Engineer: The target is an HTH merR-type domain-containing protein: MAYTIKEVEEKTGISCFTLRFWATKGVFAFVERDKNGVKYFSDKDLEWVRWVDWLRKTGMPIKDIVAYIHACHQGLDTMPMRKKMLDKQYEMLMQNIADLQNIAQHLEKKIGIYADSIAQQGKDLLNPKSNQYLSCKTVKRKSPKKIAEATANIAETTKKIAQIASKTDNASKTTA

The starting nanobody, numbered sequentially, is: EVQLVESGGGLVQAGGSLRLSCVASGITFDFDFAAWYRQPPGNERDWVATILPSHTIYADSVKGRFTVSRDNAKNTLYLQMNSLEPEDTATYYCWDFKRKIWGQGTLVTVSS

Predicted structure:
């Protein structure tokens, strides 16, 4: 089968604008042209389009994707190199996943602090505008509960794990 | 006509170091996508290292010991080889992926 760039869009879901941009970067250097110079894509070229889209989603720079395609067209002598290209991209992707997991953990902890504050008519601990604001350093210490007992608490110096001392509050506004 | 000429090969003792050069002649030349390969005596050509547009990659057998680099002002691709082992004995070739040309090769012999 021979496909126009528009038919490739229909079959892959990748926009014609993206496909034309990739063409200007040399991604389709090996795609054949008709007698009028118009690119036509084979079934194998559709597989290349899907590979390029996938590599792009892993974060591989377009110039490296072009290098990968050229290496593929050279044959078996480049296969160890091509594996190493993917090994490195996989390592980078796994680091990004770990970073996002850490961000999610921190978000979950903040959500828990809000849930506790709401349930106990507590203070606006995570709002920097609040005079009850807990600092990030205090949060790391994990002494969250005693704050308010501040008078006790002032001892109240009892800094929850988060912080204190930041001077903005209003839990009701935080829920908006 | 553009030619690639490797140099810097020779005899070196195990544990030693050597720096290979691959000089492009004829015109201004950028090594944006280029590789070092080696052919041990009586064996097939093996991939050693590649400079890519964004970074460098190495075969497992040379990682940590070899470093590929370039100096575009001198039209030169380099391979710094440290901690050489007898198994590194080979004729070393540079390859430019953009222009699809090989150099002539430079022999490296590592004695035990």

Analyst: All structures and binding changes here are computed predictions, not lab measurements.

Engineer: Binder His55, in CDR2, rests against target Lys88. Does H55R reduce binding?

Analyst: Yes, it reduces predicted binding, and no reliable pose emerges. Arginine's positive charge may repel that lysine.

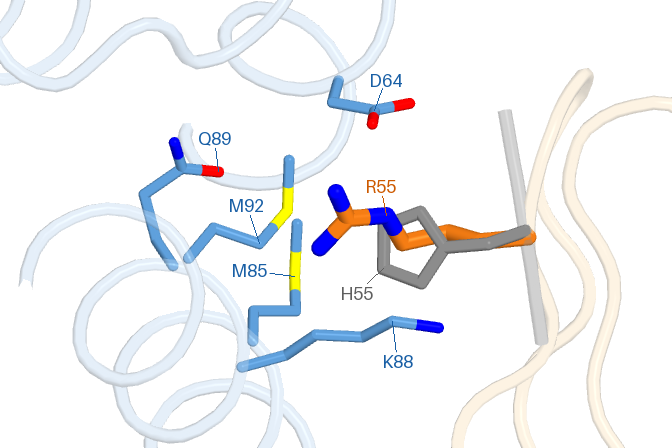
H55R overlaid on the earlier pose, with the old side chain gray, the new one orange, and target residues including Asp64 and Lys88 blue. Dashes in these pictures mark polar contacts in a single prediction; the text follows the consensus of the predictions, so the two can differ.

Engineer: Binder Ile57, in CDR2, touches target Met81, Lys84 and Met85. Does I57V enhance binding?

Analyst: No, predicted binding falls, with the pose uncertain. Valine is one carbon smaller and probably covers this helical surface less well.

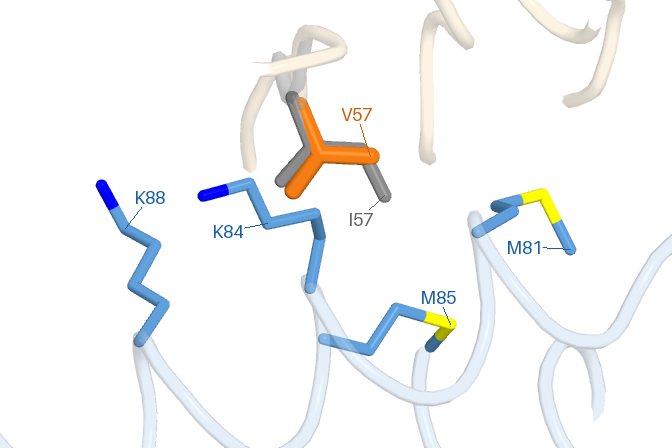
I57V beside target Met81, Lys84, Met85 and Lys88.

Engineer: In CDR2, Leu52 contacts target Met85, and binder Ser54 hydrogen-bonds to target Asp64. So if I introduce L52F/S54T, does binding go down?

Analyst: Yes, it is predicted to drop. There is no dependable pose, but either larger side chain could crowd the loop.

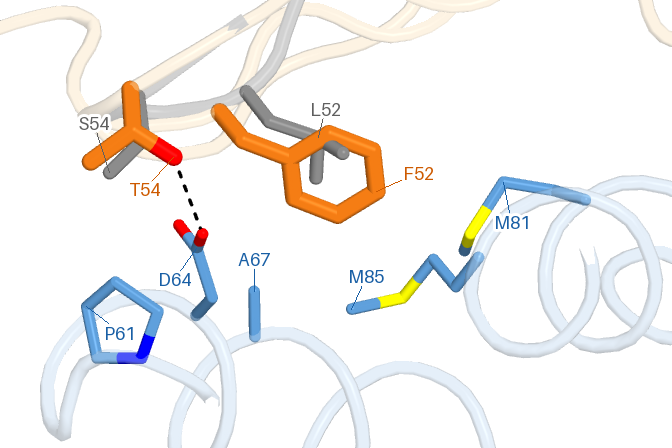
L52F/S54T near target Pro61, Asp64 and Met85.

Engineer: Binder Phe33, in CDR1, lies against target Ala67 and Met81. True or false: F33S would outperform the best design so far.

Analyst: False, it is expected to underperform. Its placement is unclear, but small, polar serine presumably cannot replace the ring's hydrophobic contact.

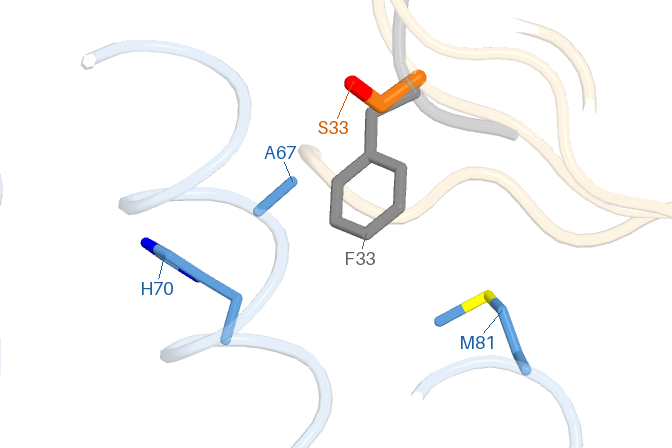
F33S overlaid on the earlier pose, with target Ala67, His70 and Met81.

Engineer: Binder His55 touches target Lys88, while Lys100 in CDR3 has no stable partner. Does H55D/K100H reduce binding?

Analyst: No, it increases predicted binding, and both mutations carry forward. Binder Asp55 forms a salt bridge with target Lys88, and binder His100 touches and hydrogen-bonds to target Gln74. Either could explain the gain, as could new packing elsewhere on target Pro61, Thr78 and Lys88.

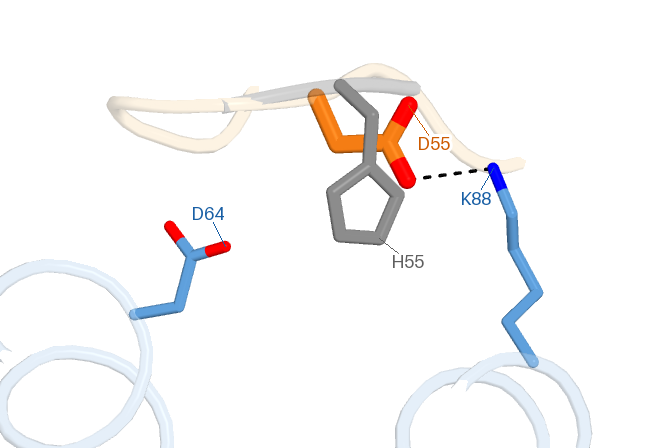
H55D with target Asp64 and Lys88.

Engineer: Binder Phe33 now meets target Ala67, His70 and Met81. Does F33Y enhance binding?

Analyst: No, it reduces modelled binding and leaves the pose unresolved. The added hydroxyl may fit poorly in this largely nonpolar patch.

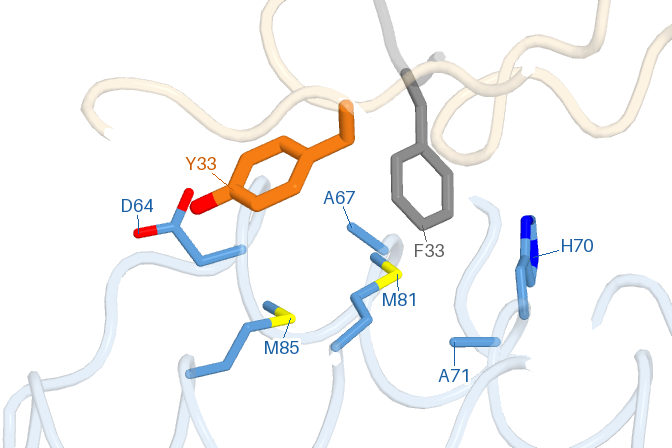
F33Y among target Ala67, His70, Ala71 and Met81.

Engineer: Binder Ser54 touches target Pro61 and makes a backbone hydrogen bond to target Asp64; binder Thr56 makes one to target Lys88. If I introduce S54R/T56E, does binding go down?

Analyst: Yes, it drops in the prediction. Both bonds disappear, with the arginine only grazing target Pro61 and the glutamate target Lys88. Long, charged side chains may keep the loop from settling close.

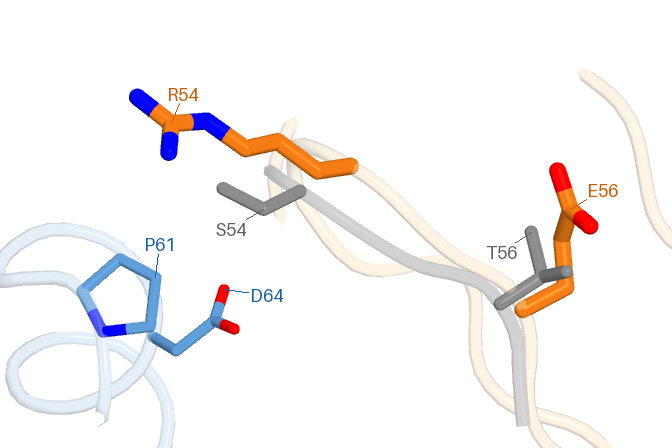
S54R/T56E near target Pro61 and Asp64.

Engineer: Thr50 in CDR2 contacts target Met81, and Trp95 in CDR3 covers target Gln74, Asp77 and Thr78. True or false: T50M/W95L would outperform the best design so far.

Analyst: False, it is predicted to do far worse, with no trustworthy pose. Methionine may crowd the interface or leucine may suit those polar neighbors poorly; the effects cannot be separated.

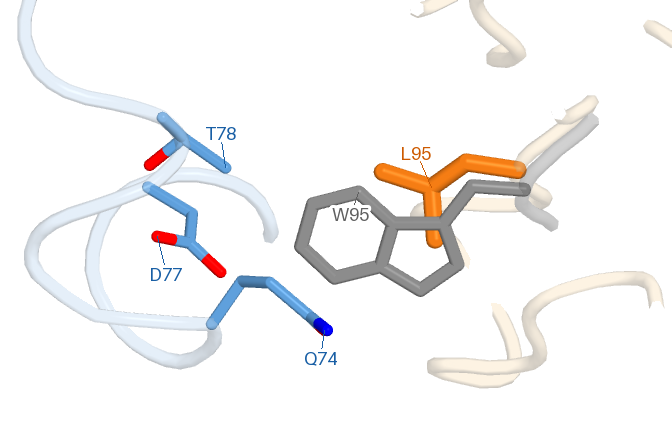
W95L with target Gln74, Asp77 and Thr78.

Engineer: Binder Ile57 now touches target Met81, Lys84 and Lys88, while Lys98 in CDR3 has no consistent contact. Does I57V/K98R reduce binding?

Analyst: Yes, it sharply reduces predicted binding, and the docking is uncertain. I57V is unfavorable alone, so lost packing plausibly contributes, though K98R may too.

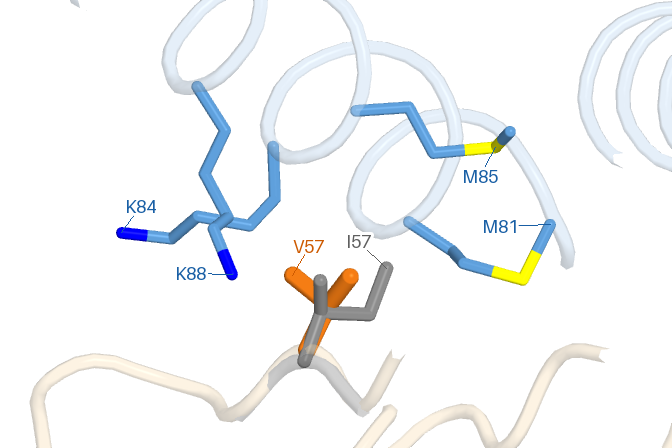
I57V overlaid on the earlier pose, with target Met81, Lys84 and Lys88.

Engineer: Tyr58 in CDR2 just brushes target Lys84, and binder His100 hydrogen-bonds to target Gln74. Does Y58R/H100K enhance binding?

Analyst: Yes, it enhances predicted binding, so the best design so far now carries H55D/Y58R. The arginine still only brushes target Lys84, the restored lysine has no stable partner, and binder Trp95 loses target Thr78. These contacts do not explain the gain.

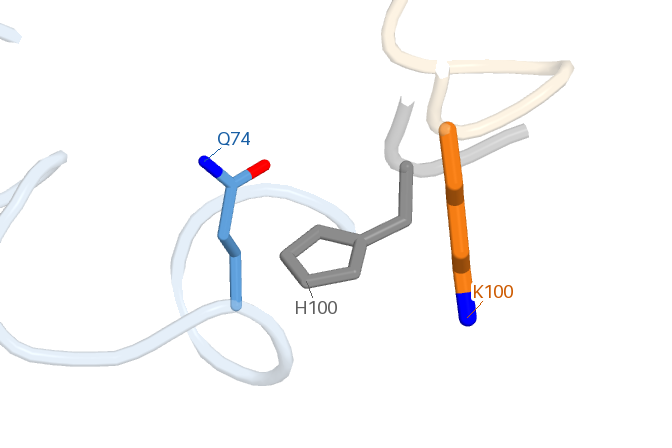
H100K beside target Gln74.

Engineer: Binder Thr50 sits against target Met81, and Pro53 in CDR2 against target Lys63. If I introduce T50W/P53W, does binding go down?

Analyst: Yes, computed binding drops steeply, without a reliable pose. Two bulky rings probably overfill the space, and losing proline may loosen the loop.

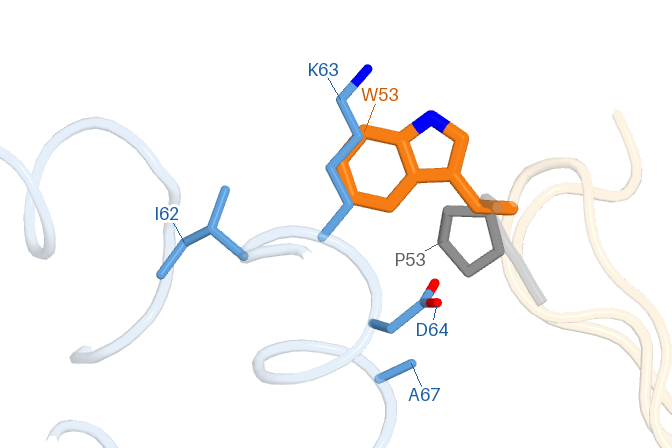
P53W overlaid on the earlier pose, with target Lys63, Asp64 and Ala67.

Engineer: Binder Phe33 contacts target Ala67 and Met81, while binder Thr56 skims target Lys88. True or false: F33G/T56L would outperform the best design so far.

Analyst: False, it is expected to fall far behind. The leucine makes a backbone hydrogen bond to target Lys88, but the glycine holds no contact. Binder Phe97 trades target Thr78 for His70, which binder Lys98 also reaches. Losing the ring is the likelier cause, given F33S, though this variant does not isolate it.

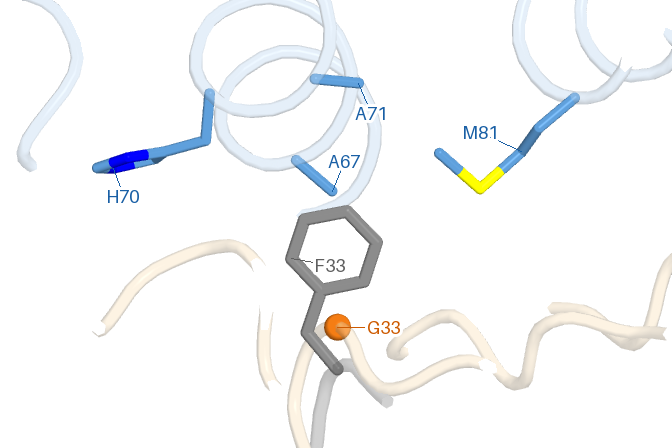
F33G with target Ala67, His70 and Met81.

Engineer: Binder Trp95 leans on target Gln74 and hydrogen-bonds to it. Does W95N reduce binding?

Analyst: No, it increases predicted binding and is kept. Asparagine preserves the hydrogen bond, suggesting that polar bonding matters more here than bulk. Meanwhile, binder Phe33 exchanges target Met81 for His70, and binder Ser54 loses target Pro61.

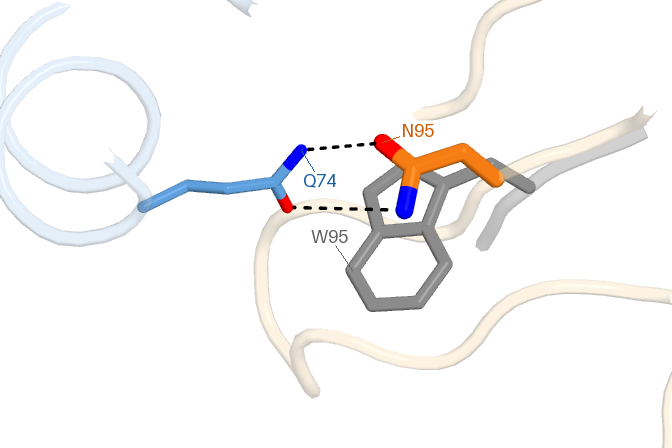
W95N beside target Gln74.

Engineer: Binder Asn95 now holds that bond to target Gln74. Does N95K enhance binding?

Analyst: No, predicted binding is about the same, so asparagine stays. Lysine makes the bond too, which suggests either donor serves. Binder Phe33 regains target Met81, and binder Phe97 adds a backbone hydrogen bond to target Gln74, without net benefit.

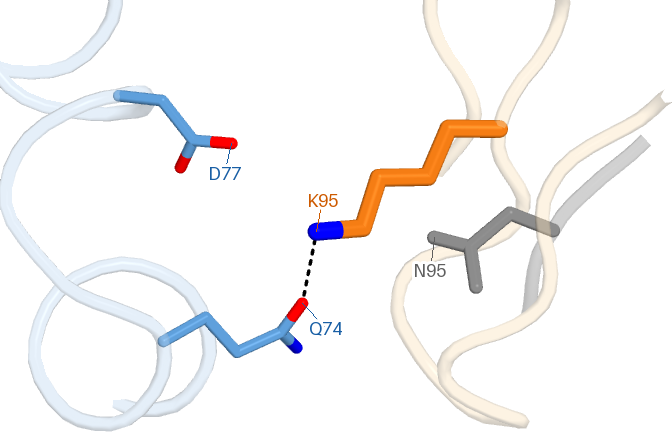
N95K with target Gln74 and Asp77.

Engineer: Binder Phe33 nestles against target Val66, Ala67 and His70. So if I introduce F33R, does binding go down?

Analyst: Yes, predicted binding drops greatly, and no clear pose remains. Burying a charge against this mostly hydrophobic patch is probably costly.

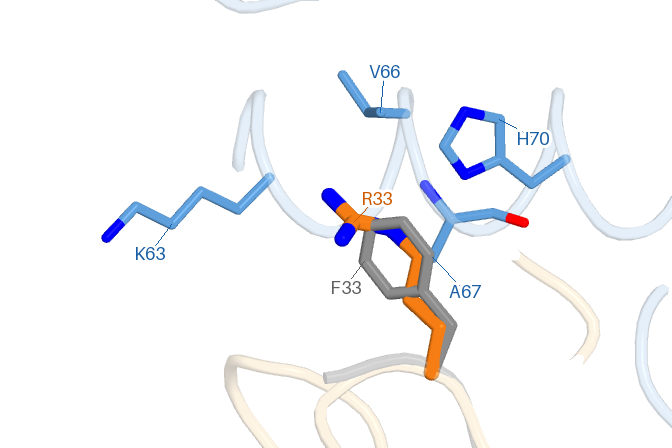
F33R near target Lys63, Val66, Ala67 and His70.

Engineer: Binder Asp55 pairs with target Lys88, and Phe97 in CDR3 spans target Ala67, His70, Ala71, Gln74 and Met81. True or false: D55Y/F97K would outperform the best design so far.

Analyst: False, it is predicted to underperform by a wide margin, with its placement uncertain. It removes both the salt bridge's acid and a broadly packed ring, and either loss could matter.

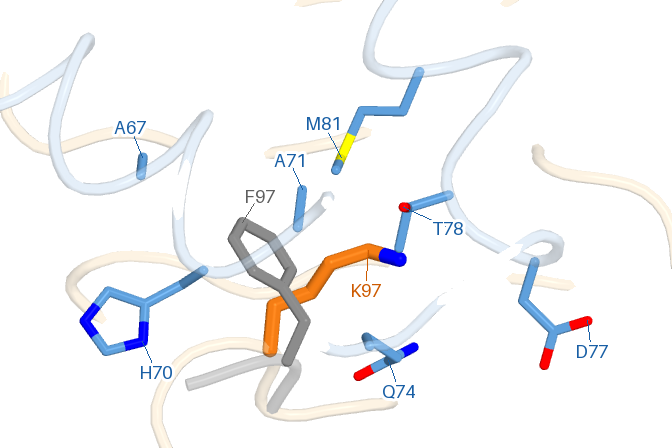
F97K overlaid on the earlier pose, with target Ala67, His70, Ala71, Gln74 and Met81.

Engineer: Binder Asp55 still has its salt bridge to target Lys88. Does D55H reduce binding?

Analyst: No, it increases predicted binding, and the reversion is kept. Histidine rests against target Lys88, while binder Thr56 loses its backbone bond there. Binder Pro53 gains contact with target Asp64, and binder Ile57 with target Met81. In this background, better loop packing may outweigh the salt bridge.

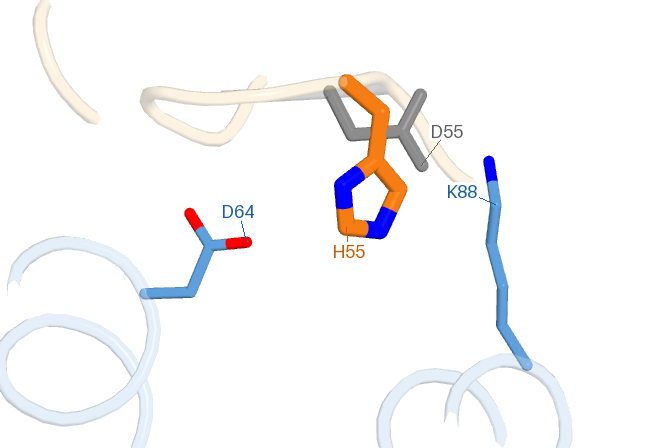
D55H with target Asp64 and Lys88.

Engineer: Which design is best overall?

Analyst: This latest variant, which differs from the start only by Y58R/W95N. It is predicted to bind far better, with a confidently modelled interface: EVQLVESGGGLVQAGGSLRLSCVASGITFDFDFAAWYRQPPGNERDWVATILPSHTIRADSVKGRFTVSRDNAKNTLYLQMNSLEPEDTATYYCNDFKRKIWGQGTLVTVSS

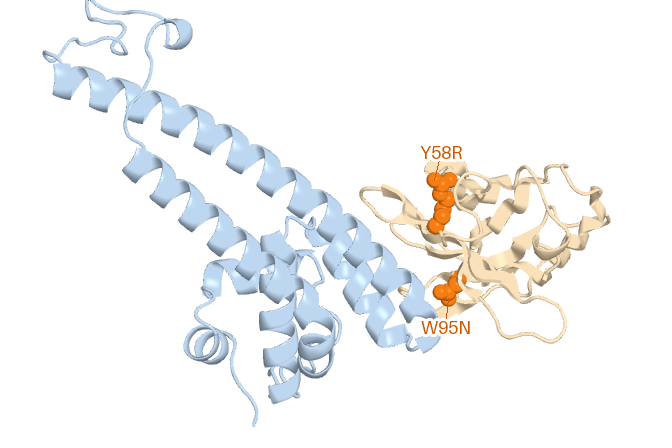
The final complex, with the target pale blue, the binder pale orange and the Y58R/W95N side chains as orange spheres.

Engineer: What does this target want from a binder?

Analyst: The predictions favor hydrophobic packing on its helices. Binder Phe33 and Phe97 cover the patch around target Ala67 and His70, while binder Trp47, Thr50, Leu52 and Ile57 cover the region around target Met81 and Met85.

Polar contacts complete the modelled interface. Binder position 95 suits a hydrogen-bond donor such as asparagine for target Gln74, and binder Ser54 bonds to target Asp64. Framework Tyr37 bonds to the backbone of target Asp77, and framework Asp60 pairs with target Lys84, though neither is varied. At binder position 55, histidine is preferred to aspartate in the final background. Binder Arg58 comes with a gain, but its own role is unclear.

On the binder, the predictions argue against replacing Phe33, even with tyrosine, shortening Ile57, or putting arginine at 55. Less certainly, since those mutations come in pairs, they also disfavor a charge at 97 and extra bulk at 50 and 52 to 54.